Fitting a nanobody to the TRAM domain of RimO

How does a protein grip a surface where acidic side chains lie right beside hydrophobic ones? Covering an exposed aromatic ring is usually favorable, but covering the carboxylate next door takes away its water, and something has to repay that cost. We meet this problem on the TRAM domain of RimO, the ribosomal protein uS12 methylthiotransferase of Pseudomonas entomophila.

Here is the target: QQRIGKEIEVLIDEVEEQGSVGRSFFDAPEIDGSVFIDGDHGFKPGDKVRCRIVDADEYDMWAEPI

And here is our starting nanobody: EVQVVESGGGLVQPGGSLRLSCAASGFSSGDIFRFIGWYRQAPGNQHERVAIIYLSGFAVYPDSVKGRFTISRDNAKNTGYLQMNSLKSEDTAVYYCATGLKLSDGGVERYWGQGTQVTVSS

Computed backbone of the complex, before any changes:
Amino acid sequence: QQRIGKEIEVLIDEVEEQGSVGRSFFDAPEIDGSVFIDGDHGFKPGDKVRCRIVDADEYDMWAEPI
Amino acid sequence: EVQVVESGGGLVQPGGSLRLSCAASGFSSGDIFRFIGWYRQAPGNQHERVAIIYLSGFAVYPDSVKGRFTISRDNAKNTGYLQMNSLKSEDTAVYYCATGLKLSDGGVERYWGQGTQVTVSS
Repeated sequence: QQRIGKEIEVLIDEVEEQGSVGRSFFDAPEIDGSVFIDGDHGFKPGDKVRCRIVDADEYDMWAEPI
Repeated sequence: EVQVVESGGGLVQPGGSLRLSCAASGFSSGDIFRFIGWYRQAPGNQHERVAIIYLSGFAVYPDSVKGRFTISRDNAKNTGYLQMNSLKSEDTAVYYCATGLKLSDGGVERYWGQGTQVTVSS
């Protein structure tokens, strides 16, 4: 909950038809969960994308490109 | 099995309003709806996401509808709503609801409805 609204950099790992999955090294490199990004934004694996955290649970986050 | 059903489409004059509903059912205990999104497609066009709302309440809109469309959700009912105001002819499309479900086994799945037609015409 405290993370929602913060900006992070997401490294894109996988790109699917309607979404992407990546990881963050923003402020807490020990966080090992996935970052999910909904929608087709034209990303490719290896892209670094600036995002805003829009939702989170115990392990994972959801983000939107800025 | 998860089912997503849209309702509320119809014919409306320019400047009018419609409210779409998206009801989800058939999910297992421990499944969590992380987001509800609305997408539209007109003949000959690519589909466009027009709104998404996350479990947190955070909502995102493209510039084409910002200020005119408002997405909301009722988490107790697993239902999402899209209030569409100041409708224009270019909003004419089939509107699809999709939900992003985090499964109890850790996966994330997207479930789509069948679509509801919105027609804005004089």

Every structure and binding effect here is computed, not measured in a laboratory. Numbering runs sequentially along each chain, without an antibody scheme. Each round mutates the running best, which at first is the starting design.

We begin in the binder's CDR2 loop, with serine 56 to arginine. The serine hydrogen-bonds to the backbone of target Val54 and rests against target Asp55. After this mutation, the predicted interface is far less stable. No reliable bound arrangement emerges, so we can only infer that arginine is too long for a spot this close to the target's backbone.

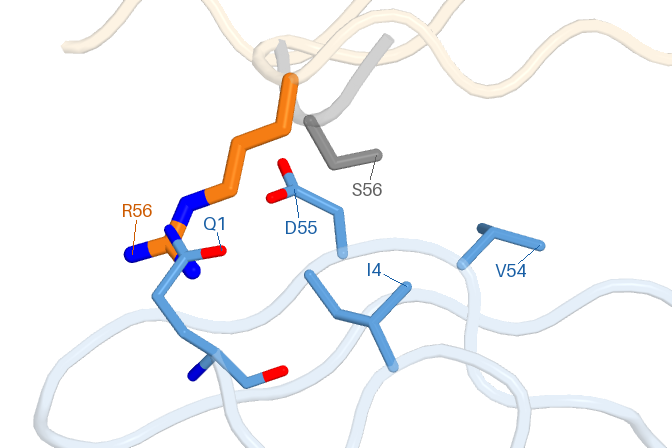
Serine 56 to arginine is laid onto the earlier pose, with the old side chain gray, the new one orange, and target residues including Val54 and Asp55 blue. Here and below, any dashes link polar atoms that lie close in one sampled model; some don't hold up in repeat predictions, and the text doesn't count them.

Next comes arginine 34 to glutamine, in CDR1. On the target, this arginine forms a salt bridge with Asp55, hydrogen-bonds to the Ala56 backbone and lies against Trp62. If the binder takes on glutamine, its engagement will likely be severely impaired. The variant cannot be placed with confidence. Glutamine is shorter and neutral, and probably cannot serve all those partners.

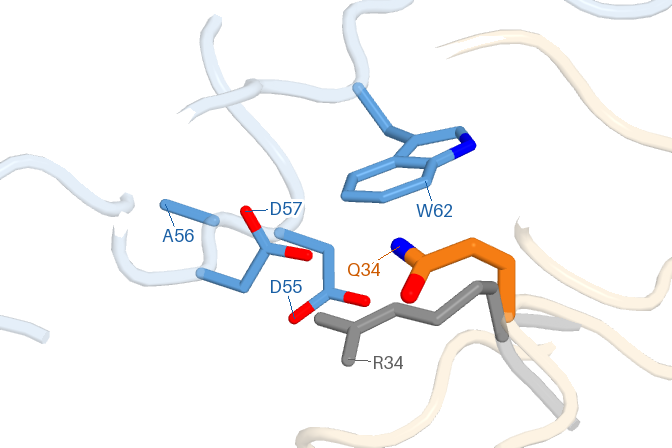
Arginine 34 to glutamine is overlaid on the earlier pose near target Asp55, Ala56 and Trp62.

Round three combines arginine 34 to lysine, isoleucine 52 to phenylalanine, leucine 55 to isoleucine and phenylalanine 58 to methionine. We know the arginine's partners; Ile52 touches target Asp38, Leu55 grazes target Asp55, and Phe58 meets target Arg52 and Val54. This variant is predicted to be much the weaker binder. Its position is uncertain, and we cannot blame any single mutation.

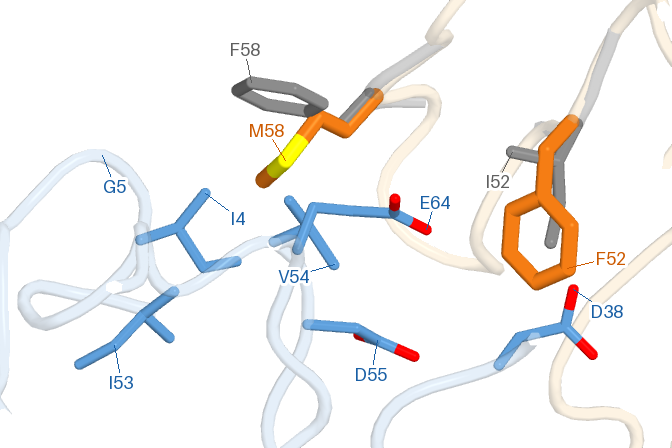
Phenylalanine 58 to methionine and isoleucine 52 to phenylalanine appear on the earlier pose with target Asp38, Val54 and Glu64.

Now we take phenylalanine 58 to leucine, replacing the ring that lies against target Arg52 and Val54. Set against the running best, its computed binding is superior, and the mutation is carried forward. Leu58 keeps only the Val54 contact, while binder Ser56 stops touching target Asp55. Perhaps a smaller side chain fits more comfortably, though the contacts alone do not explain the gain.

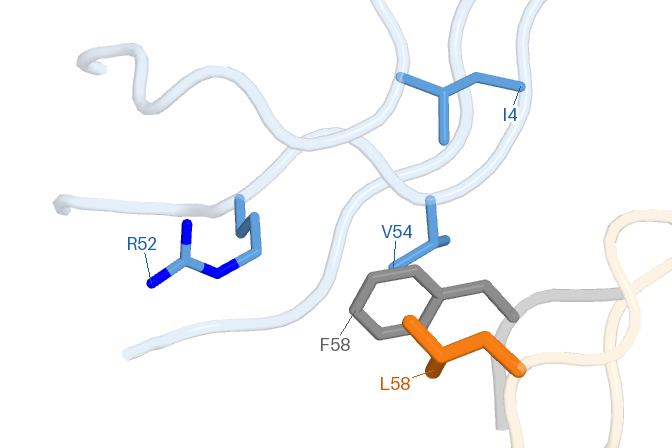
Phenylalanine 58 to leucine is shown with target Ile4, Arg52 and Val54.

Round five changes valine 60 to glutamine, at a CDR2 position that leans on target Glu64. The modelled interface becomes far less stable. Glutamine still touches that glutamate but gains no hydrogen bond, so we may be confining a flexible polar group for nothing in return.

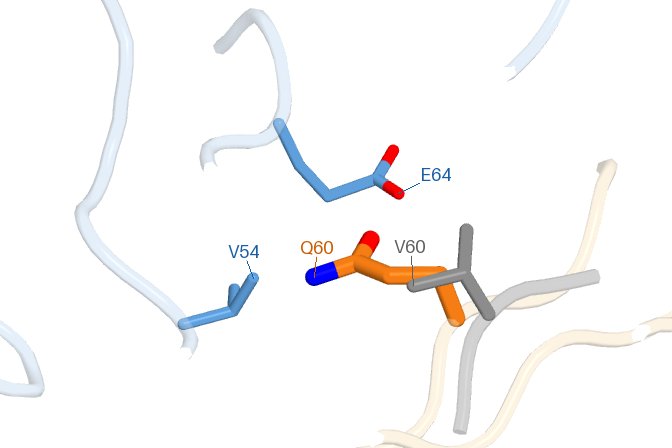
Valine 60 to glutamine is shown with target Val54 and Glu64.

Back in CDR1, we try phenylalanine 35 to asparagine. In the running best, this ring sits against target Asp38 and Trp62. With asparagine, engagement will likely be enhanced, and this becomes the running best. Asn35 only brushes the tryptophan, and binder Lys102 loses its own contact with it. Why would less contact help? One possibility is that the ring was shielding Asp38 from water and polar partners.

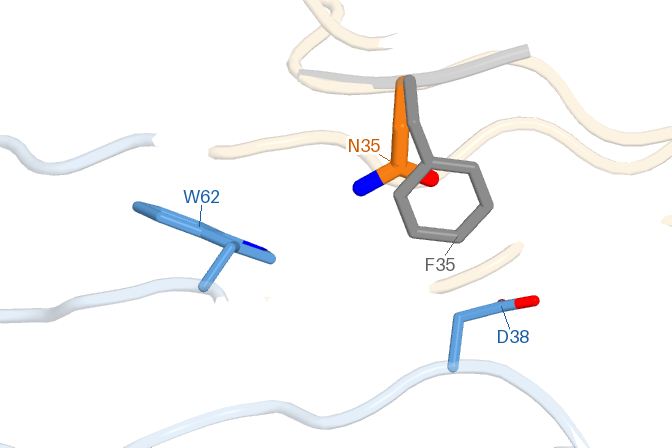
Phenylalanine 35 to asparagine is shown beside target Asp38 and Trp62.

Round seven moves to CDR3, with glycine 100 to phenylalanine. The glycine has no lasting contact with the target. Built from the running best, this variant is predicted to be the weaker binder, and it is set aside. The new ring reaches target Phe36 and Trp62, but also Asp38. Crowding that carboxylate may cost more than the aromatic contacts return.

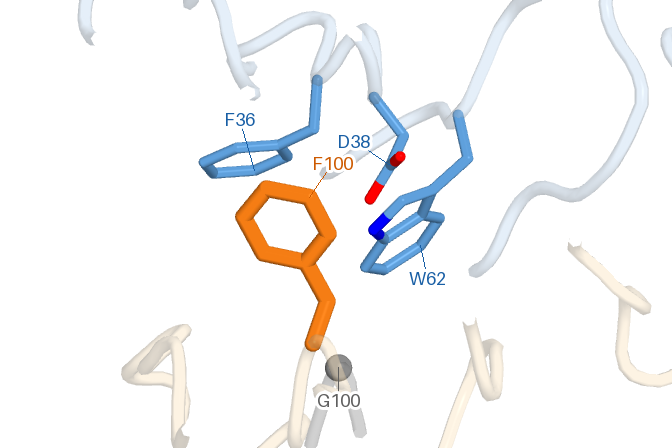
Glycine 100 to phenylalanine is shown with target Phe36, Asp38 and Trp62.

Now consider arginine 34 to glutamate, where the arginine still holds target Asp55, Ala56 and Trp62. Against the running best, computed binding is far inferior. There is no trustworthy structure to inspect, but replacing a salt bridge with two neighboring negative charges is a likely cause.

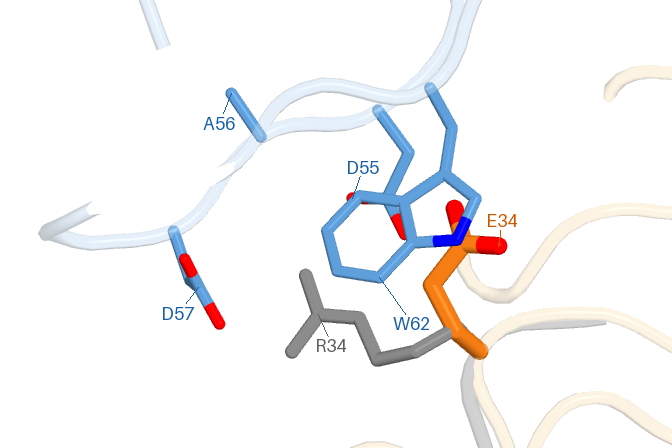
Arginine 34 to glutamate is laid onto the earlier pose near target Asp55, Ala56, Asp57 and Trp62.

Round nine brings together asparagine 35 to aspartate, isoleucine 52 to tyrosine, tyrosine 54 to phenylalanine and valine 108 to threonine. Beforehand, Asn35 grazes target Trp62, Ile52 touches target Asp38, and Val108 meets target Phe36 and Trp62. Tyr54 lies against target Val54 and Glu64, hydrogen-bonding to the latter. After these mutations, the predicted interface is far less stable, with no dependable placement. An added negative charge and a lost hydrogen bond are both suspects, but this round cannot separate the four changes.

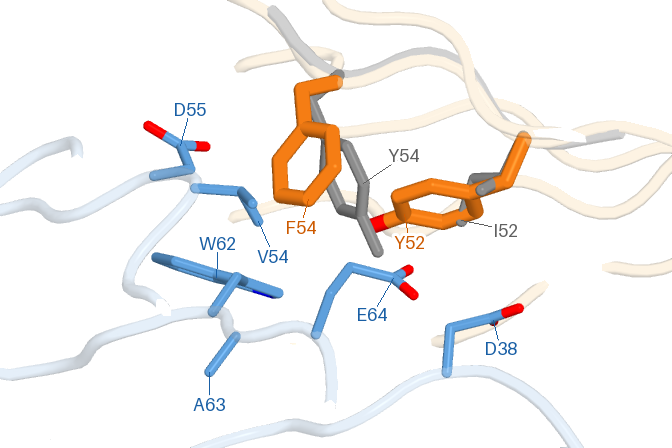
Tyrosine 54 to phenylalanine and isoleucine 52 to tyrosine appear on the earlier pose with target Asp38, Val54, Trp62 and Glu64.

Round ten combines phenylalanine 33 to leucine, leucine 58 to isoleucine, glycine 100 to phenylalanine and glycine 107 to arginine. Of the old residues, only Leu58 steadily touches the target, at Val54. If the binder takes on this set, its engagement will likely be enhanced, so all four are carried forward.

Ile58 stays on target Val54, while Leu33 and Arg107 make no steady contact. Phe100 meets target Phe36 and Trp62, this time sparing Asp38. Elsewhere, binder Tyr54 gains contact with target Asp55 and Trp62, Ser56 recovers its hydrogen bond to the target's backbone, and Val108 leaves the tryptophan. Phe100 was unfavorable alone, so its new surroundings may seat it better, but the credit belongs to the set.

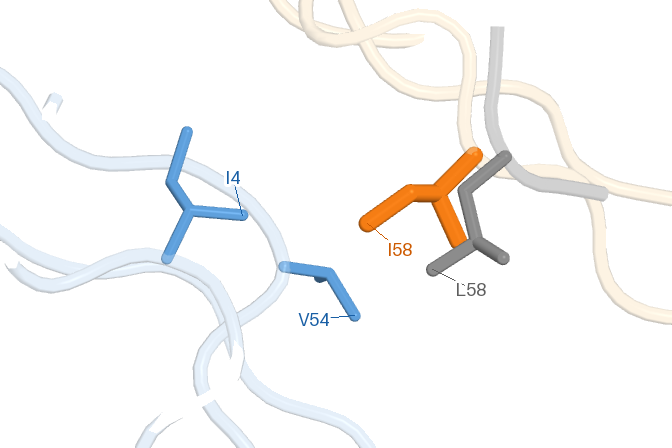
Leucine 58 to isoleucine is shown with target Ile4 and Val54.

Next is isoleucine 58 to glutamine, again at the contact with target Val54. This variant is predicted to be neither appreciably stronger nor weaker, and isoleucine stays. Glutamine keeps that contact, although binder Tyr54 and Ser56 lose what they just gained. Apparently this position need not be strictly hydrophobic.

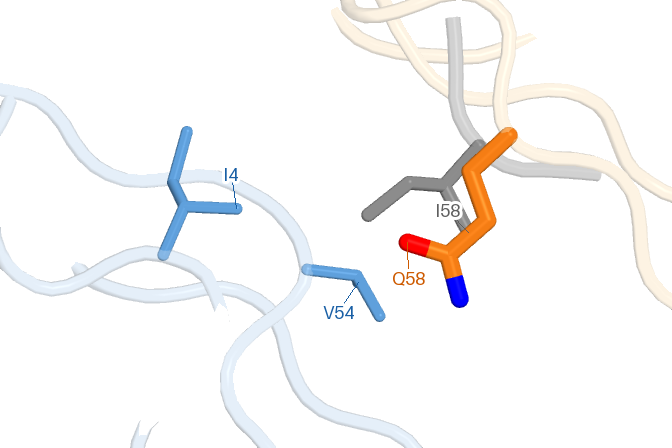
Isoleucine 58 to glutamine is shown with target Ile4 and Val54.

Round twelve makes four mutations: arginine 34 to tyrosine, tyrosine 54 to methionine, isoleucine 58 to tryptophan and phenylalanine 100 to serine. Together, the old residues cover target Phe36, Val54, Asp55, Ala56, Trp62 and Glu64. Set against the running best, computed binding is far inferior. The nanobody now sits differently: Tyr34 meets target Val54, Met54 meets target Asp38 and Trp62, Trp58 lands around target Gln18 and Phe36, and Ser100 hydrogen-bonds to the backbone of target Val54. These contacts presumably fail to make up for the original network.

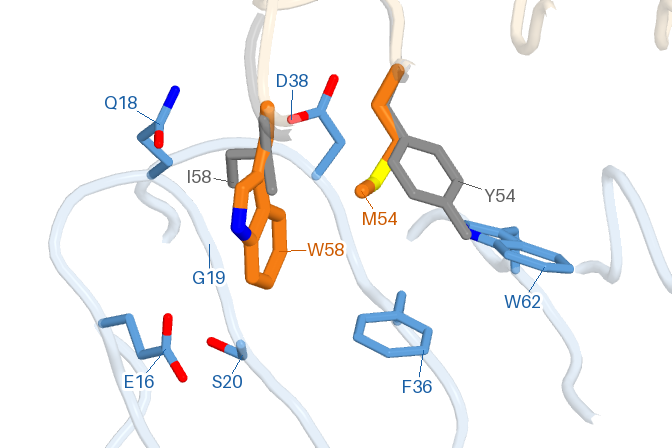
Tyrosine 54 to methionine and isoleucine 58 to tryptophan appear near target Gln18, Phe36, Asp38 and Trp62, with the old binder laid onto the new pose.

Now we take tyrosine 54 to phenylalanine by itself. The tyrosine nestles among target Val54, Asp55, Trp62 and Glu64, and hydrogen-bonds to that glutamate. The modelled interface is far less stable afterward, and no convincing arrangement is found. Only a hydroxyl has gone, which suggests that its bond to Glu64 matters greatly.

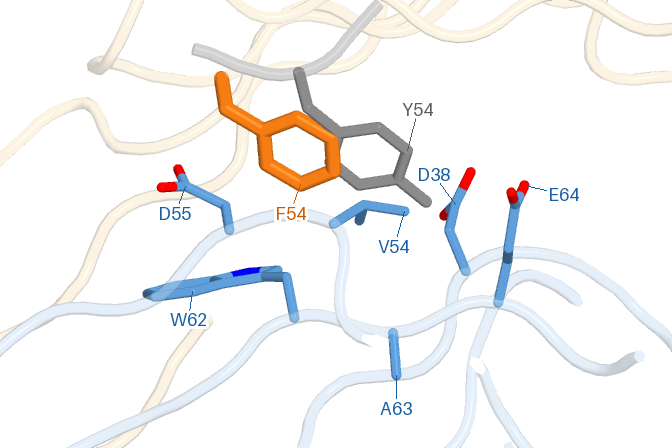
Tyrosine 54 to phenylalanine is shown with target Val54, Asp55, Trp62 and Glu64.

Round fourteen changes arginine 110 to threonine, in CDR3. The arginine touches target Gln18, hydrogen-bonds to its backbone and forms a salt bridge with target Asp38. With threonine, engagement will likely be preserved, and the running best stays as it is. Thr110 has no steady partner, but target Asp55 gains a hydrogen bond from the backbone of binder Leu55 and a contact with Ser56. These may compensate, or the salt bridge may be dispensable because binder Arg49 also pairs with Asp38.

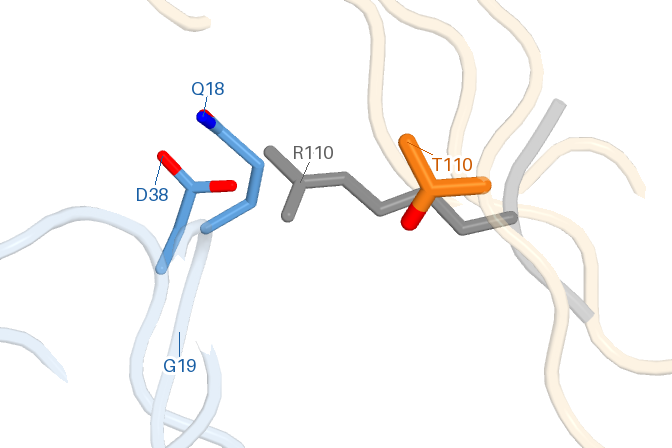
Arginine 110 to threonine is shown with target Gln18, Gly19 and Asp38.

We turn to valine 60 to lysine, where the valine rests on target Glu64. This variant is predicted to be the weaker binder. Lysine touches the glutamate without forming a salt bridge, though binder Arg110 gains one with target Glu16. As with glutamine, a long polar chain seems a poor substitute for compact valine.

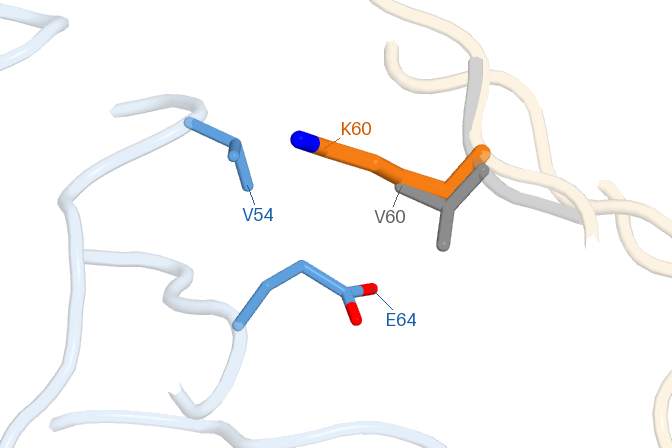
Valine 60 to lysine is shown with target Val54 and Glu64.

Round sixteen tries isoleucine 52 to lysine, at a CDR2 contact with target Asp38. Against the running best, computed binding is far inferior. The lysine does form a salt bridge with Asp38. However, binder Arg49 and Arg110 lose hydrogen bonds to the target's backbone, and binder Tyr39 loses contact with target Gln18. The added charge probably disturbs a network that already satisfies this aspartate.

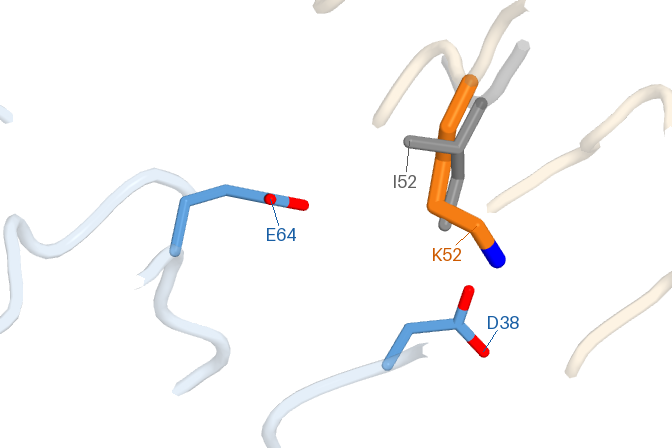
Isoleucine 52 to lysine is shown with target Asp38 and Glu64.

The best design overall is therefore the one from round ten, predicted to bind far better than the start. It carries Leu33, Asn35, Ile58, Phe100 and Arg107, and its interface is modelled with confidence.

Here is its sequence: EVQVVESGGGLVQPGGSLRLSCAASGFSSGDILRNIGWYRQAPGNQHERVAIIYLSGIAVYPDSVKGRFTISRDNAKNTGYLQMNSLKSEDTAVYYCATFLKLSDGRVERYWGQGTQVTVSS

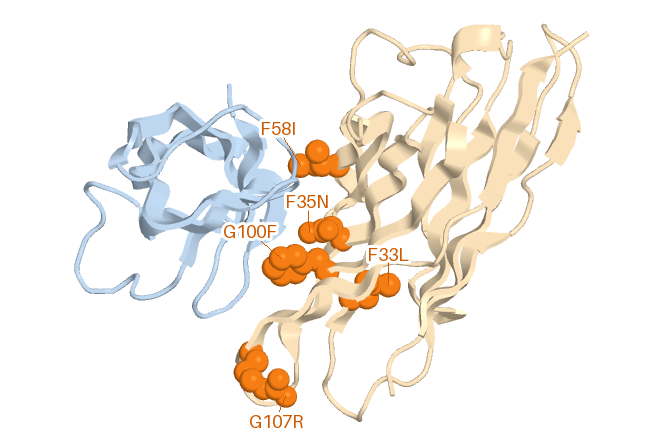
The whole final complex shows the target in pale blue, the binder in pale orange, and side chains that differ from the start as orange spheres.

So what does this target want? The predictions favor precisely placed partners for its acids, above all binder Arg34 for target Asp55 and binder Tyr54, with its hydroxyl, for target Glu64. Framework residues Tyr39 and Arg49 attend to target Asp38, and binder Lys102 pairs with target Asp57 and Asp60, although no round tests those three positions.

Around these anchors, the predictions favor compact binder side chains: serine at 56, valine at 60, isoleucine at 52, asparagine at 35 and something smaller than phenylalanine at 58. Phenylalanine at 100 can cover target Phe36 and Trp62, but is favored only alongside its companion mutations, while position 110 tolerates losing its charge. The things to avoid are crowding target Asp38 with a ring, removing the positive charge at binder position 34, and adding lysine or arginine simply because an acid lies nearby.